# Nanobody design review: an HTH dtxR-type domain-containing protein from Eubacteriales

Target sequence: MKSNESTENYLETILILSKEHPVVRSVDIADYLDFKKSSVSVAMKKLRENNDIEVSDEGYITLTESGFATARMIYERHVLISNWLISIGVDEKIAREDACRVEHALSKESFEIIKEHAKQEHRDIYETSKFEVNSSKIK

Starting nanobody, numbered sequentially along the chain: QVQLQESGGGLVQPGGSLRLSCAASGSPVSKYDMGWYRQPPGKQREWVATIIIGGRIYYADSVKGRFAISRDNAKNTVYLQMNDLKPEDTAVYYCNAMNMYTGSWGQGTQVTVSS

Backbone model:
């Protein structure tokens, strides 16, 4: 089953590549994900039909605001987990790598429940970034 | 580590305008997705607008057409121009700098829209 080739994975990848490259093409996505070009082409057609991406005449891919909203949500998951791991003493590089693994190791359903629970139980984890930004001012 | 300081909040009448500023230090704003978030009274923090590292801009539906985010790399500052303000725009507004490693937040600036 191709349960992990999700719309969300493609949208997040387009967001990441958009930060590093002036243009994003299907070949860039295929190379990044190590997927077959034909699989990526099918996924891009579906994303375009769902209005999650636009494709220019030159083949350049950009997120729509709908696609960005989805990509940002996933990226926020990554940052939430990374920040939590860093806050308990995990090295930044390791925390980033582990956050990526946690995203892929959990079902979508489980992650959404954990996300909502973390927001409710530990507003300080989300708000700790605010406190930690100012930690140099605390004796 | 990037440090953020918001300014420009205040009390305005409905239909009015404000310009928020987010001055950054310690790192260039160009190395982050720079965003504005807001927390209305008694509600969770919600996304408002983002300018990503590559410069593309996105808005939440509730503010599109009324708010404009911009970035001045020379001043290391991000702005939120807020026009046609409504009572539901009342919130503490936070600046955020985020990349795949970390997120940094400012202290927030209060915007109150009331007649």
């Amino acid at each position: 089953m191709k349960s992990n080739e999700s719309t969300e994975n493609y949208l997040e990848t387009i967001l990441i590549l958009s930060k590093e490259h002036p243009v994003v093409r299907s070949v860039d996505i295929a190379d990044y994900l190590d997927f077959k070009k034909s699989s990526v082409s099918v996924a891009m057609k579906k994303l375009r039909e769902n209005n999650d991406i636009e494709v220019s005449d030159e083949g350049y891919i950009t997120l729509t605001e709908s696609g960005f909203a989805t990509a940002r949500m996933i990226y926020e998951r990554h940052v939430l987990i990374s920040n939590w791991l860093i806050s308990i003493g995990v090295d930044e590089k390791i925390a980033r790598e582990d956050a990526c693994r946690v995203e892929h190791a959990l079902s979508k359903e489980s992650f959404e429940i954990i996300k909502e629970h973390a927001k409710q139980e530990h507003r300080d984890i989300y708000e700790t970034s605010k406190f930690e930004v100012n930690s140099s001012k605390i004796k | 580590q990037v440090q953020l300081q918001e300014s420009g909040g205040g009390l305005v009448q409905p239909g009015g305008s404000l310009r928020l500023s987010c001055a950054a230090s310690g790192s260039p704003v160009s190395k982050y997705d720079m965003g504005w978030y807001r927390q209305p009274p008694g509600k969770q923090r919600e996304w408002v607008a983002t300018i990503i590292i590559g410069g593309r801009i996105y808005y939440a539906d509730s503010v599109k057409g009324r708010f404009a985010i911009s970035r001045d790399n020379a001043k290391n500052t991000v702005y939120l121009q807020m026009n046609d303000l409504k009572p539901e725009d009342t919130a503490v507004y936070y600046c955020n700098a985020m990349n795949m490693y970390t997120g940094s937040w400012g202290q927030g600036t209060q915007v109150t829209v009331s007649s």

All structures and binding outcomes described here were computed rather than measured.

## CDR3 and CDR2 against the target's helices

Trial 1 made the substitution M100H in CDR3, and predicted affinity turned out far lower than for the starting design, the initial reference. The binder's M100 had rested against target Y75 and H78, hydrogen-bonding to both through its backbone. The variant could not be placed reliably, perhaps because a rigid, polar ring cannot follow that surface as flexible methionine does.

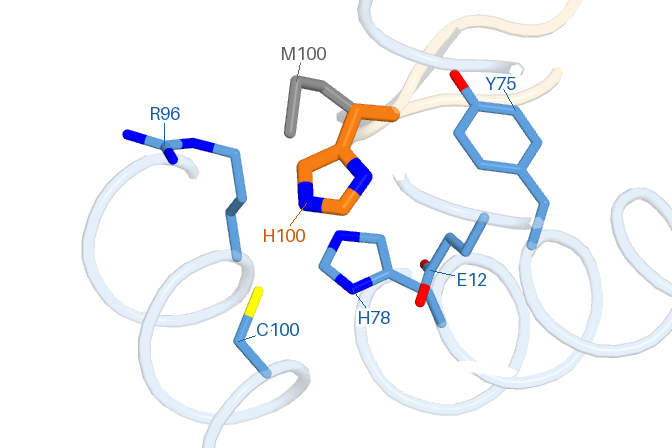
M100H overlaid on the reference pose, with the old side chain gray, the new one orange, and target residues including Y75 and H78 blue. These views use one predicted model apiece and draw its polar contacts as dashes; the text goes by what most predictions agree on, which may be fewer bonds.

In trial 2, I53V/Y58K/S104T severely undermined the modelled interaction. The binder's I53 had touched target K19, while its Y58 had lain across target L63, T64, E65 and F68 and hydrogen-bonded to the L63 backbone. Binder S104 had no lasting contact. No dependable pose emerged; losing the tyrosine was a plausible cause, though it was not isolated.

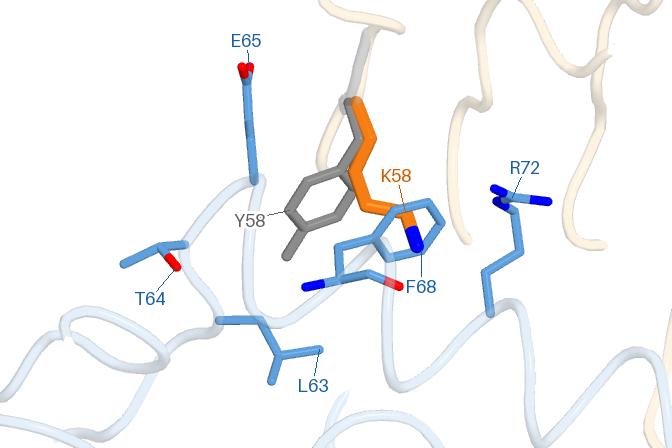
Y58K overlaid on the reference pose near target L63, E65 and F68.

Trial 3 tested I53W in CDR2, and the predicted effect on affinity was detrimental. Tryptophan kept the contact with target K19 and added hydrogen bonds to its backbone and to target E20, but the pose shifted. Binder I52 left target L15 and F68 for S18 and K19, and target R72 exchanged its contact with binder W47 for a hydrogen bond to binder N96. The new bonds apparently did not repay the lost hydrophobic packing.

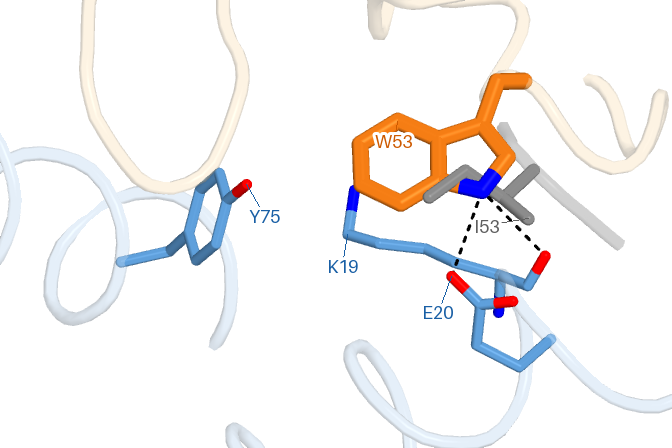
I53W with target K19, E20 and Y75.

## CDR2 around target L63, F68 and S18

Relative to the reference, Y58R in trial 4 made the nanobody a far poorer predicted binder. Arginine might in principle pair with target E65, but no convincing complex formed. This suggested that tyrosine's fit against target L63 and F68 mattered more than a complementary charge.

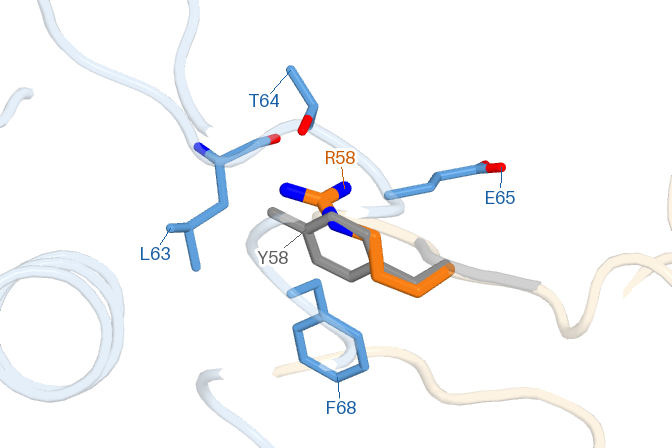
Y58R overlaid on the reference pose beside target L63, T64, E65 and F68.

With Y58E in trial 5, the complex was expected to form much less readily. The pose was again uncertain. Repulsion from target E65 was possible, but since both charges had fared badly, loss of the aromatic packing was the simpler inference.

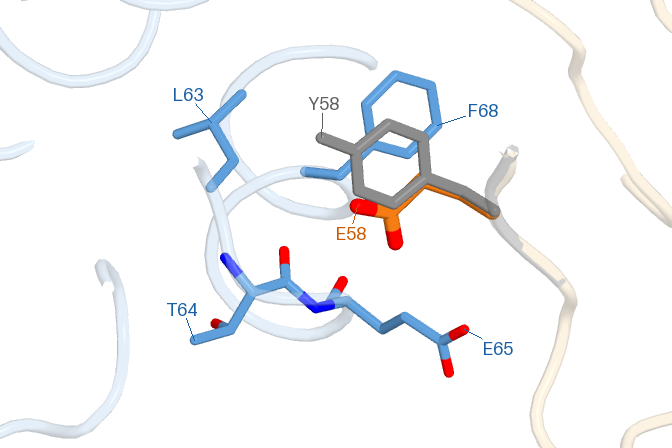
Y58E overlaid on the reference pose beside target L63, T64, E65 and F68.

Trial 6 introduced G54D, and the outcome was a decline in predicted binding. The binder's glycine had only grazed target S18, and the variant had no reliable pose, so the contacts did not explain the result.

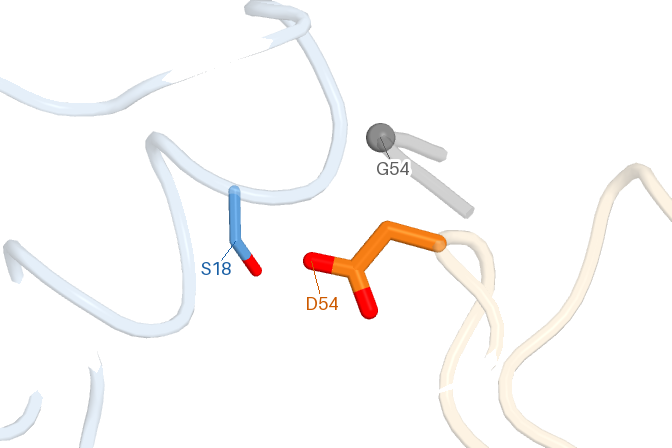
G54D beside target S18.

Computed affinity following I52L in trial 7 turned out far lower. The binder's I52 had sat against target L15 and F68, whereas leucine gave no trustworthy placement. The two side chains share size and hydrophobicity, so the position of the branch probably mattered.

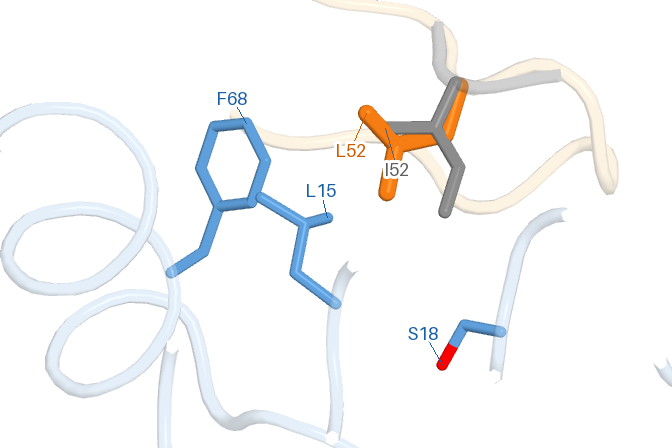
I52L overlaid on the reference pose near target L15, S18 and F68.

## The loops facing target F68 through R96

In trial 8, T50I/Y101T/T102Y reinforced the predicted interaction, and this variant became the reference. Binder I50 kept threonine's contact with target F68 and also reached R72, plausibly through its larger nonpolar surface. Binder T101 still lay against target R96 and gained a backbone hydrogen bond to N83. Binder Y102 only brushed target V79 and N83, as threonine had, along with K130.

Elsewhere, binder D33 gained a salt bridge to target R72, binder Y37 met target E76, and binder W47 moved from target R72 to A69, while binder K64 lost its packing against target E65. No single substitution could be credited.

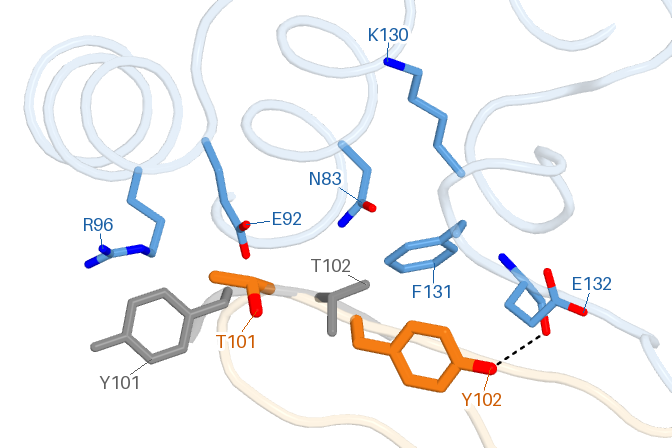
Y101T/T102Y with target N83, E92, R96 and K130.

Trial 9 combined N99S/M100G/G103F, with a strongly detrimental effect on expected affinity. In the reference, binder N99 and M100 both made backbone hydrogen bonds to target Y75, and the methionine lay against target I16, Y75 and H78. Binder G103 had no consistent partner. The variant had no reliable pose; removing the methionine side chain may have been responsible, but so may either accompanying change.

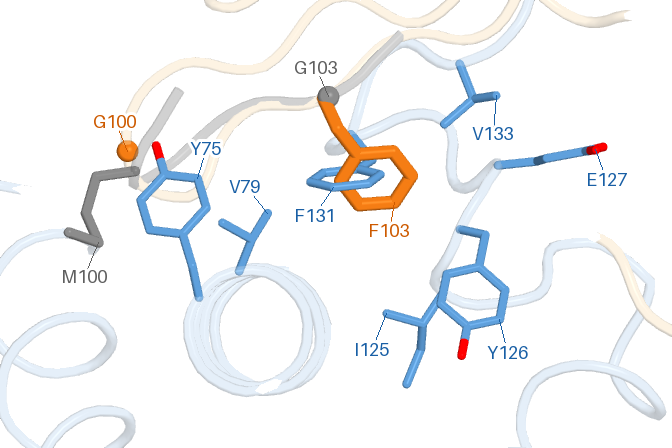
M100G/G103F overlaid on the reference pose near target Y75, V79, Y126 and F131.

Compared with the reference, I52L/G54S/S104V in trial 10 gave a much poorer predicted binder. Binder I52 had been contacting target L15, K19 and F68, whereas binder G54 only skimmed K19 and binder S104 made no stable contact. No credible pose remained. I52L had been damaging alone and may have been enough here too.

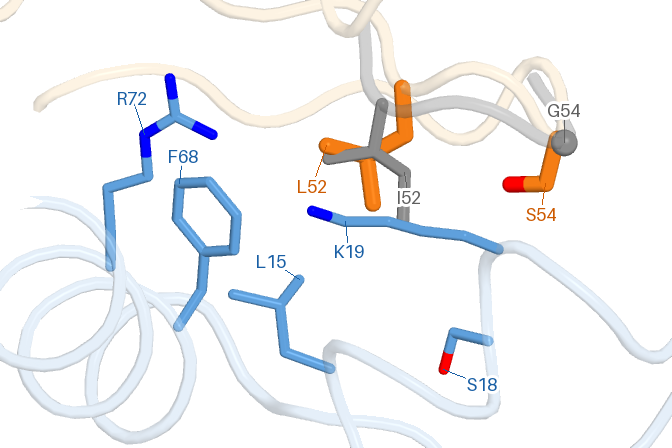
I52L/G54S overlaid on the reference pose near target L15, S18, K19 and F68.

After Y102G in trial 11, the complex was predicted to form far less readily. The binder's tyrosine had made only glancing contacts with target V79, N83 and K130, yet the nanobody took a different pose, with the glycine just reaching target K37. Those light contacts did not explain so large a loss; glycine may have made CDR3 too flexible.

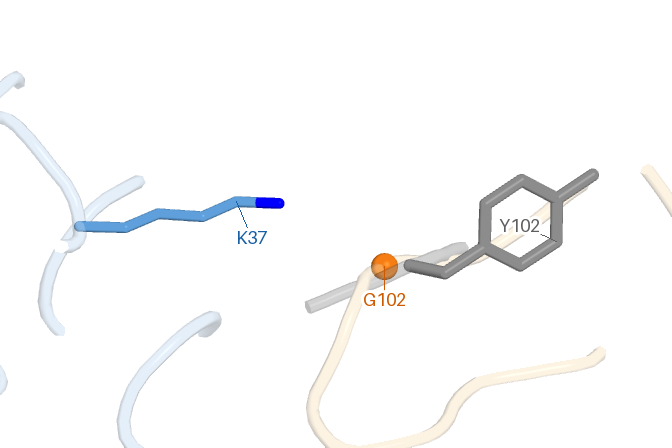
Y102G near target K37, with the previous binder overlaid on the new pose.

Trial 12 brought in G103T, and the outcome was an improvement in predicted binding, making this the new reference. Where glycine had no steady partner, threonine settled against target V79, a nonpolar side chain suited to its methyl group. Binder M100 also gained a backbone hydrogen bond to target S82, and binder T101 reached target I86, suggesting that CDR3 sat more snugly along the helix.

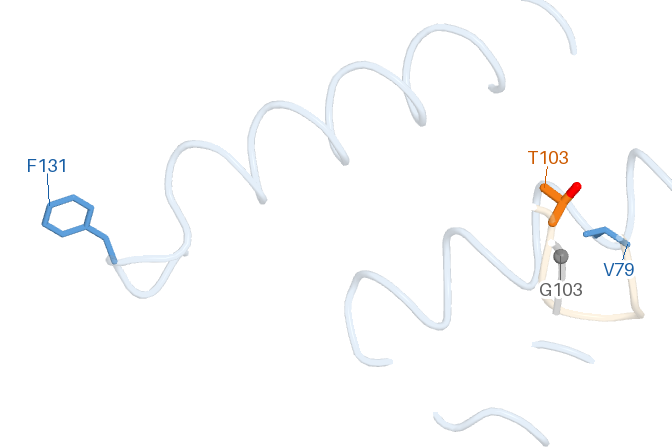
G103T with target V79 and F131.

## Contacts around target K19, F68 and R96

Predicted affinity following I52E/I53V/T101K in trial 13 turned out far lower. Binder E52 formed a salt bridge with target K19 in place of isoleucine's packing on L15, K19 and F68, and binder V53 lost hold of K19. Binder K101 still touched target R96, bringing two positive charges together, and lacked threonine's contacts with target N83 and I86. Neighbouring binder residues also lost contacts with target T62, L63 and S82. Lost packing and repulsion probably outweighed the salt bridge, though their shares could not be separated.

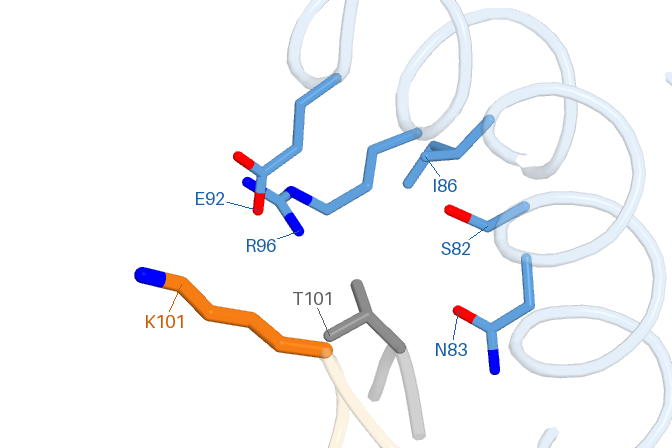
T101K with target N83, I86, E92 and R96.

In trial 14, Y58W/M98H/Y102N greatly weakened the computed interaction. Binder Y58 had been resting on target L63 and F68, and binder M98 on target Y75, E76 and V79, while binder Y102 was peripheral. With no dependable pose, the bulkier ring at 58, the more polar residue at 98 and the lost ring at 102 all remained possible causes.

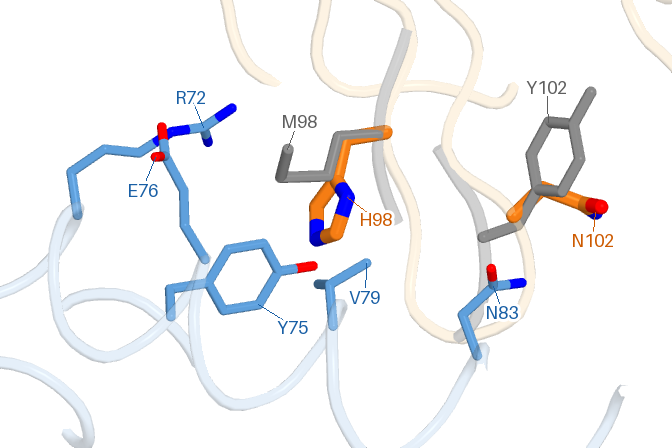
M98H/Y102N overlaid on the reference pose near target Y75, E76, V79 and N83.

Trial 15 tested I53T, with essentially no effect on predicted affinity, and the reference was kept. Threonine made lighter contact with target K19 than isoleucine had, while binder I52 gained target S18. This position appeared to tolerate a smaller, more polar side chain.

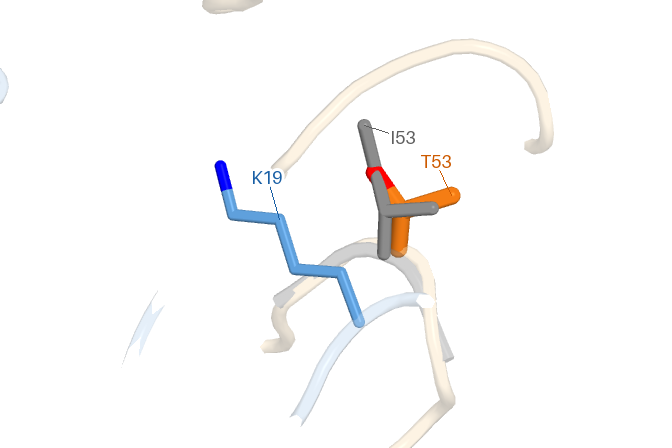
I53T beside target K19.

With I52F in trial 16, the complex was expected to form much less readily. Phenylalanine retained target L15 and F68 but lost K19, and the pose shifted. Target R72 lost its salt bridge to binder D33 and its hydrogen bond to binder Y37. Binder W47 slid from target A69 to R72, and binder D61 approached the like-charged target E65. The ring seemed too bulky to fit without disturbing the wider interface.

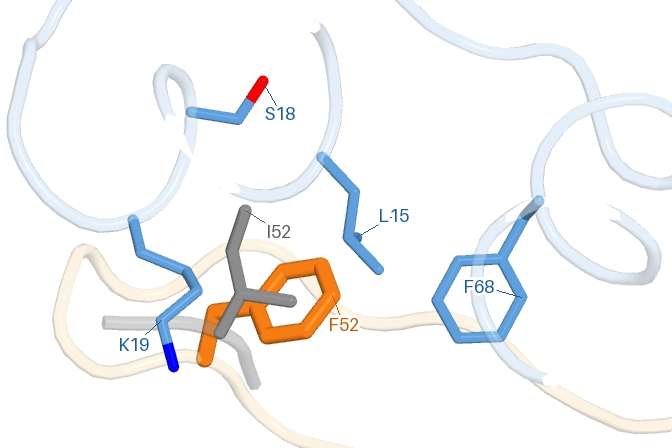
I52F with target L15, S18, K19 and F68.

Relative to the reference, I50L in trial 17 made the nanobody a far poorer predicted binder. Leucine kept target F68 but lost R72, and the pose moved. Binder D33 and Y37 lost their bonds to target R72, and Y37 its packing against target E76. New packing by binder D33, W47 and T101 did not compensate. Isoleucine's shape probably helped position target R72 for its polar partners.

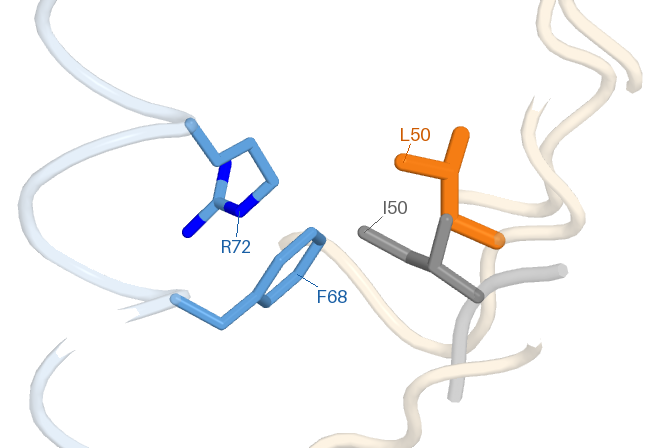
I50L with target F68 and R72.

## The interface as a whole

The best design came from trial 12 and carried T50I/Y101T/T102Y/G103T. Its predicted binding was far better than that of the starting nanobody, with moderate confidence in the modelled interface.

Final sequence: QVQLQESGGGLVQPGGSLRLSCAASGSPVSKYDMGWYRQPPGKQREWVAIIIIGGRIYYADSVKGRFAISRDNAKNTVYLQMNDLKPEDTAVYYCNAMNMTYTSWGQGTQVTVSS

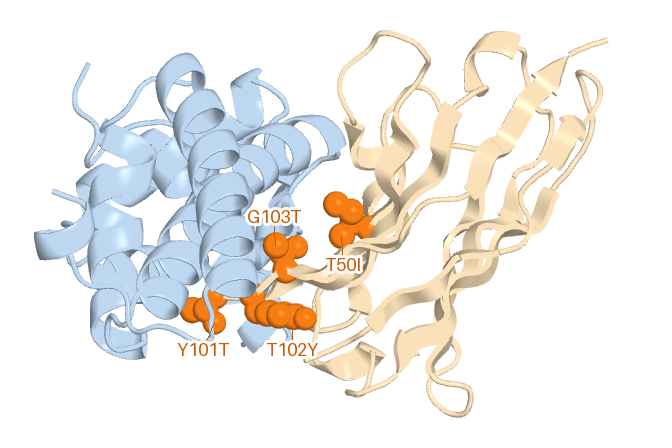
The final complex, with the target pale blue, the binder pale orange and the side chains of T50I/Y101T/T102Y/G103T as orange spheres.

The predictions favored a closely fitted hydrophobic patch around target F68, formed by binder W47, I50, I52 and Y58. Isoleucine was preferred at both 50 and 52, and tyrosine at 58. Beside that patch, the best model paired binder D33 with target K19 and R72, and binder Y37 with target R72 and E76, although neither binder position was varied. Along the target helix from Y75 to I86, it used flexible methionines at binder 98 and 100, backbone hydrogen bonds from 100 and 101, and a threonine at 103 against target V79.

On the binder, the predictions argued against leucine at 50 or 52, phenylalanine at 52, tryptophan at 53, aspartate at 54, a charge at 58, histidine at 100 and glycine at 102. A positive charge at 101 was also suspect, though tested only in combination, while 53 accepted threonine. Above all, they favored added contacts that left the packing around target F68 and the bonds to target R72 intact.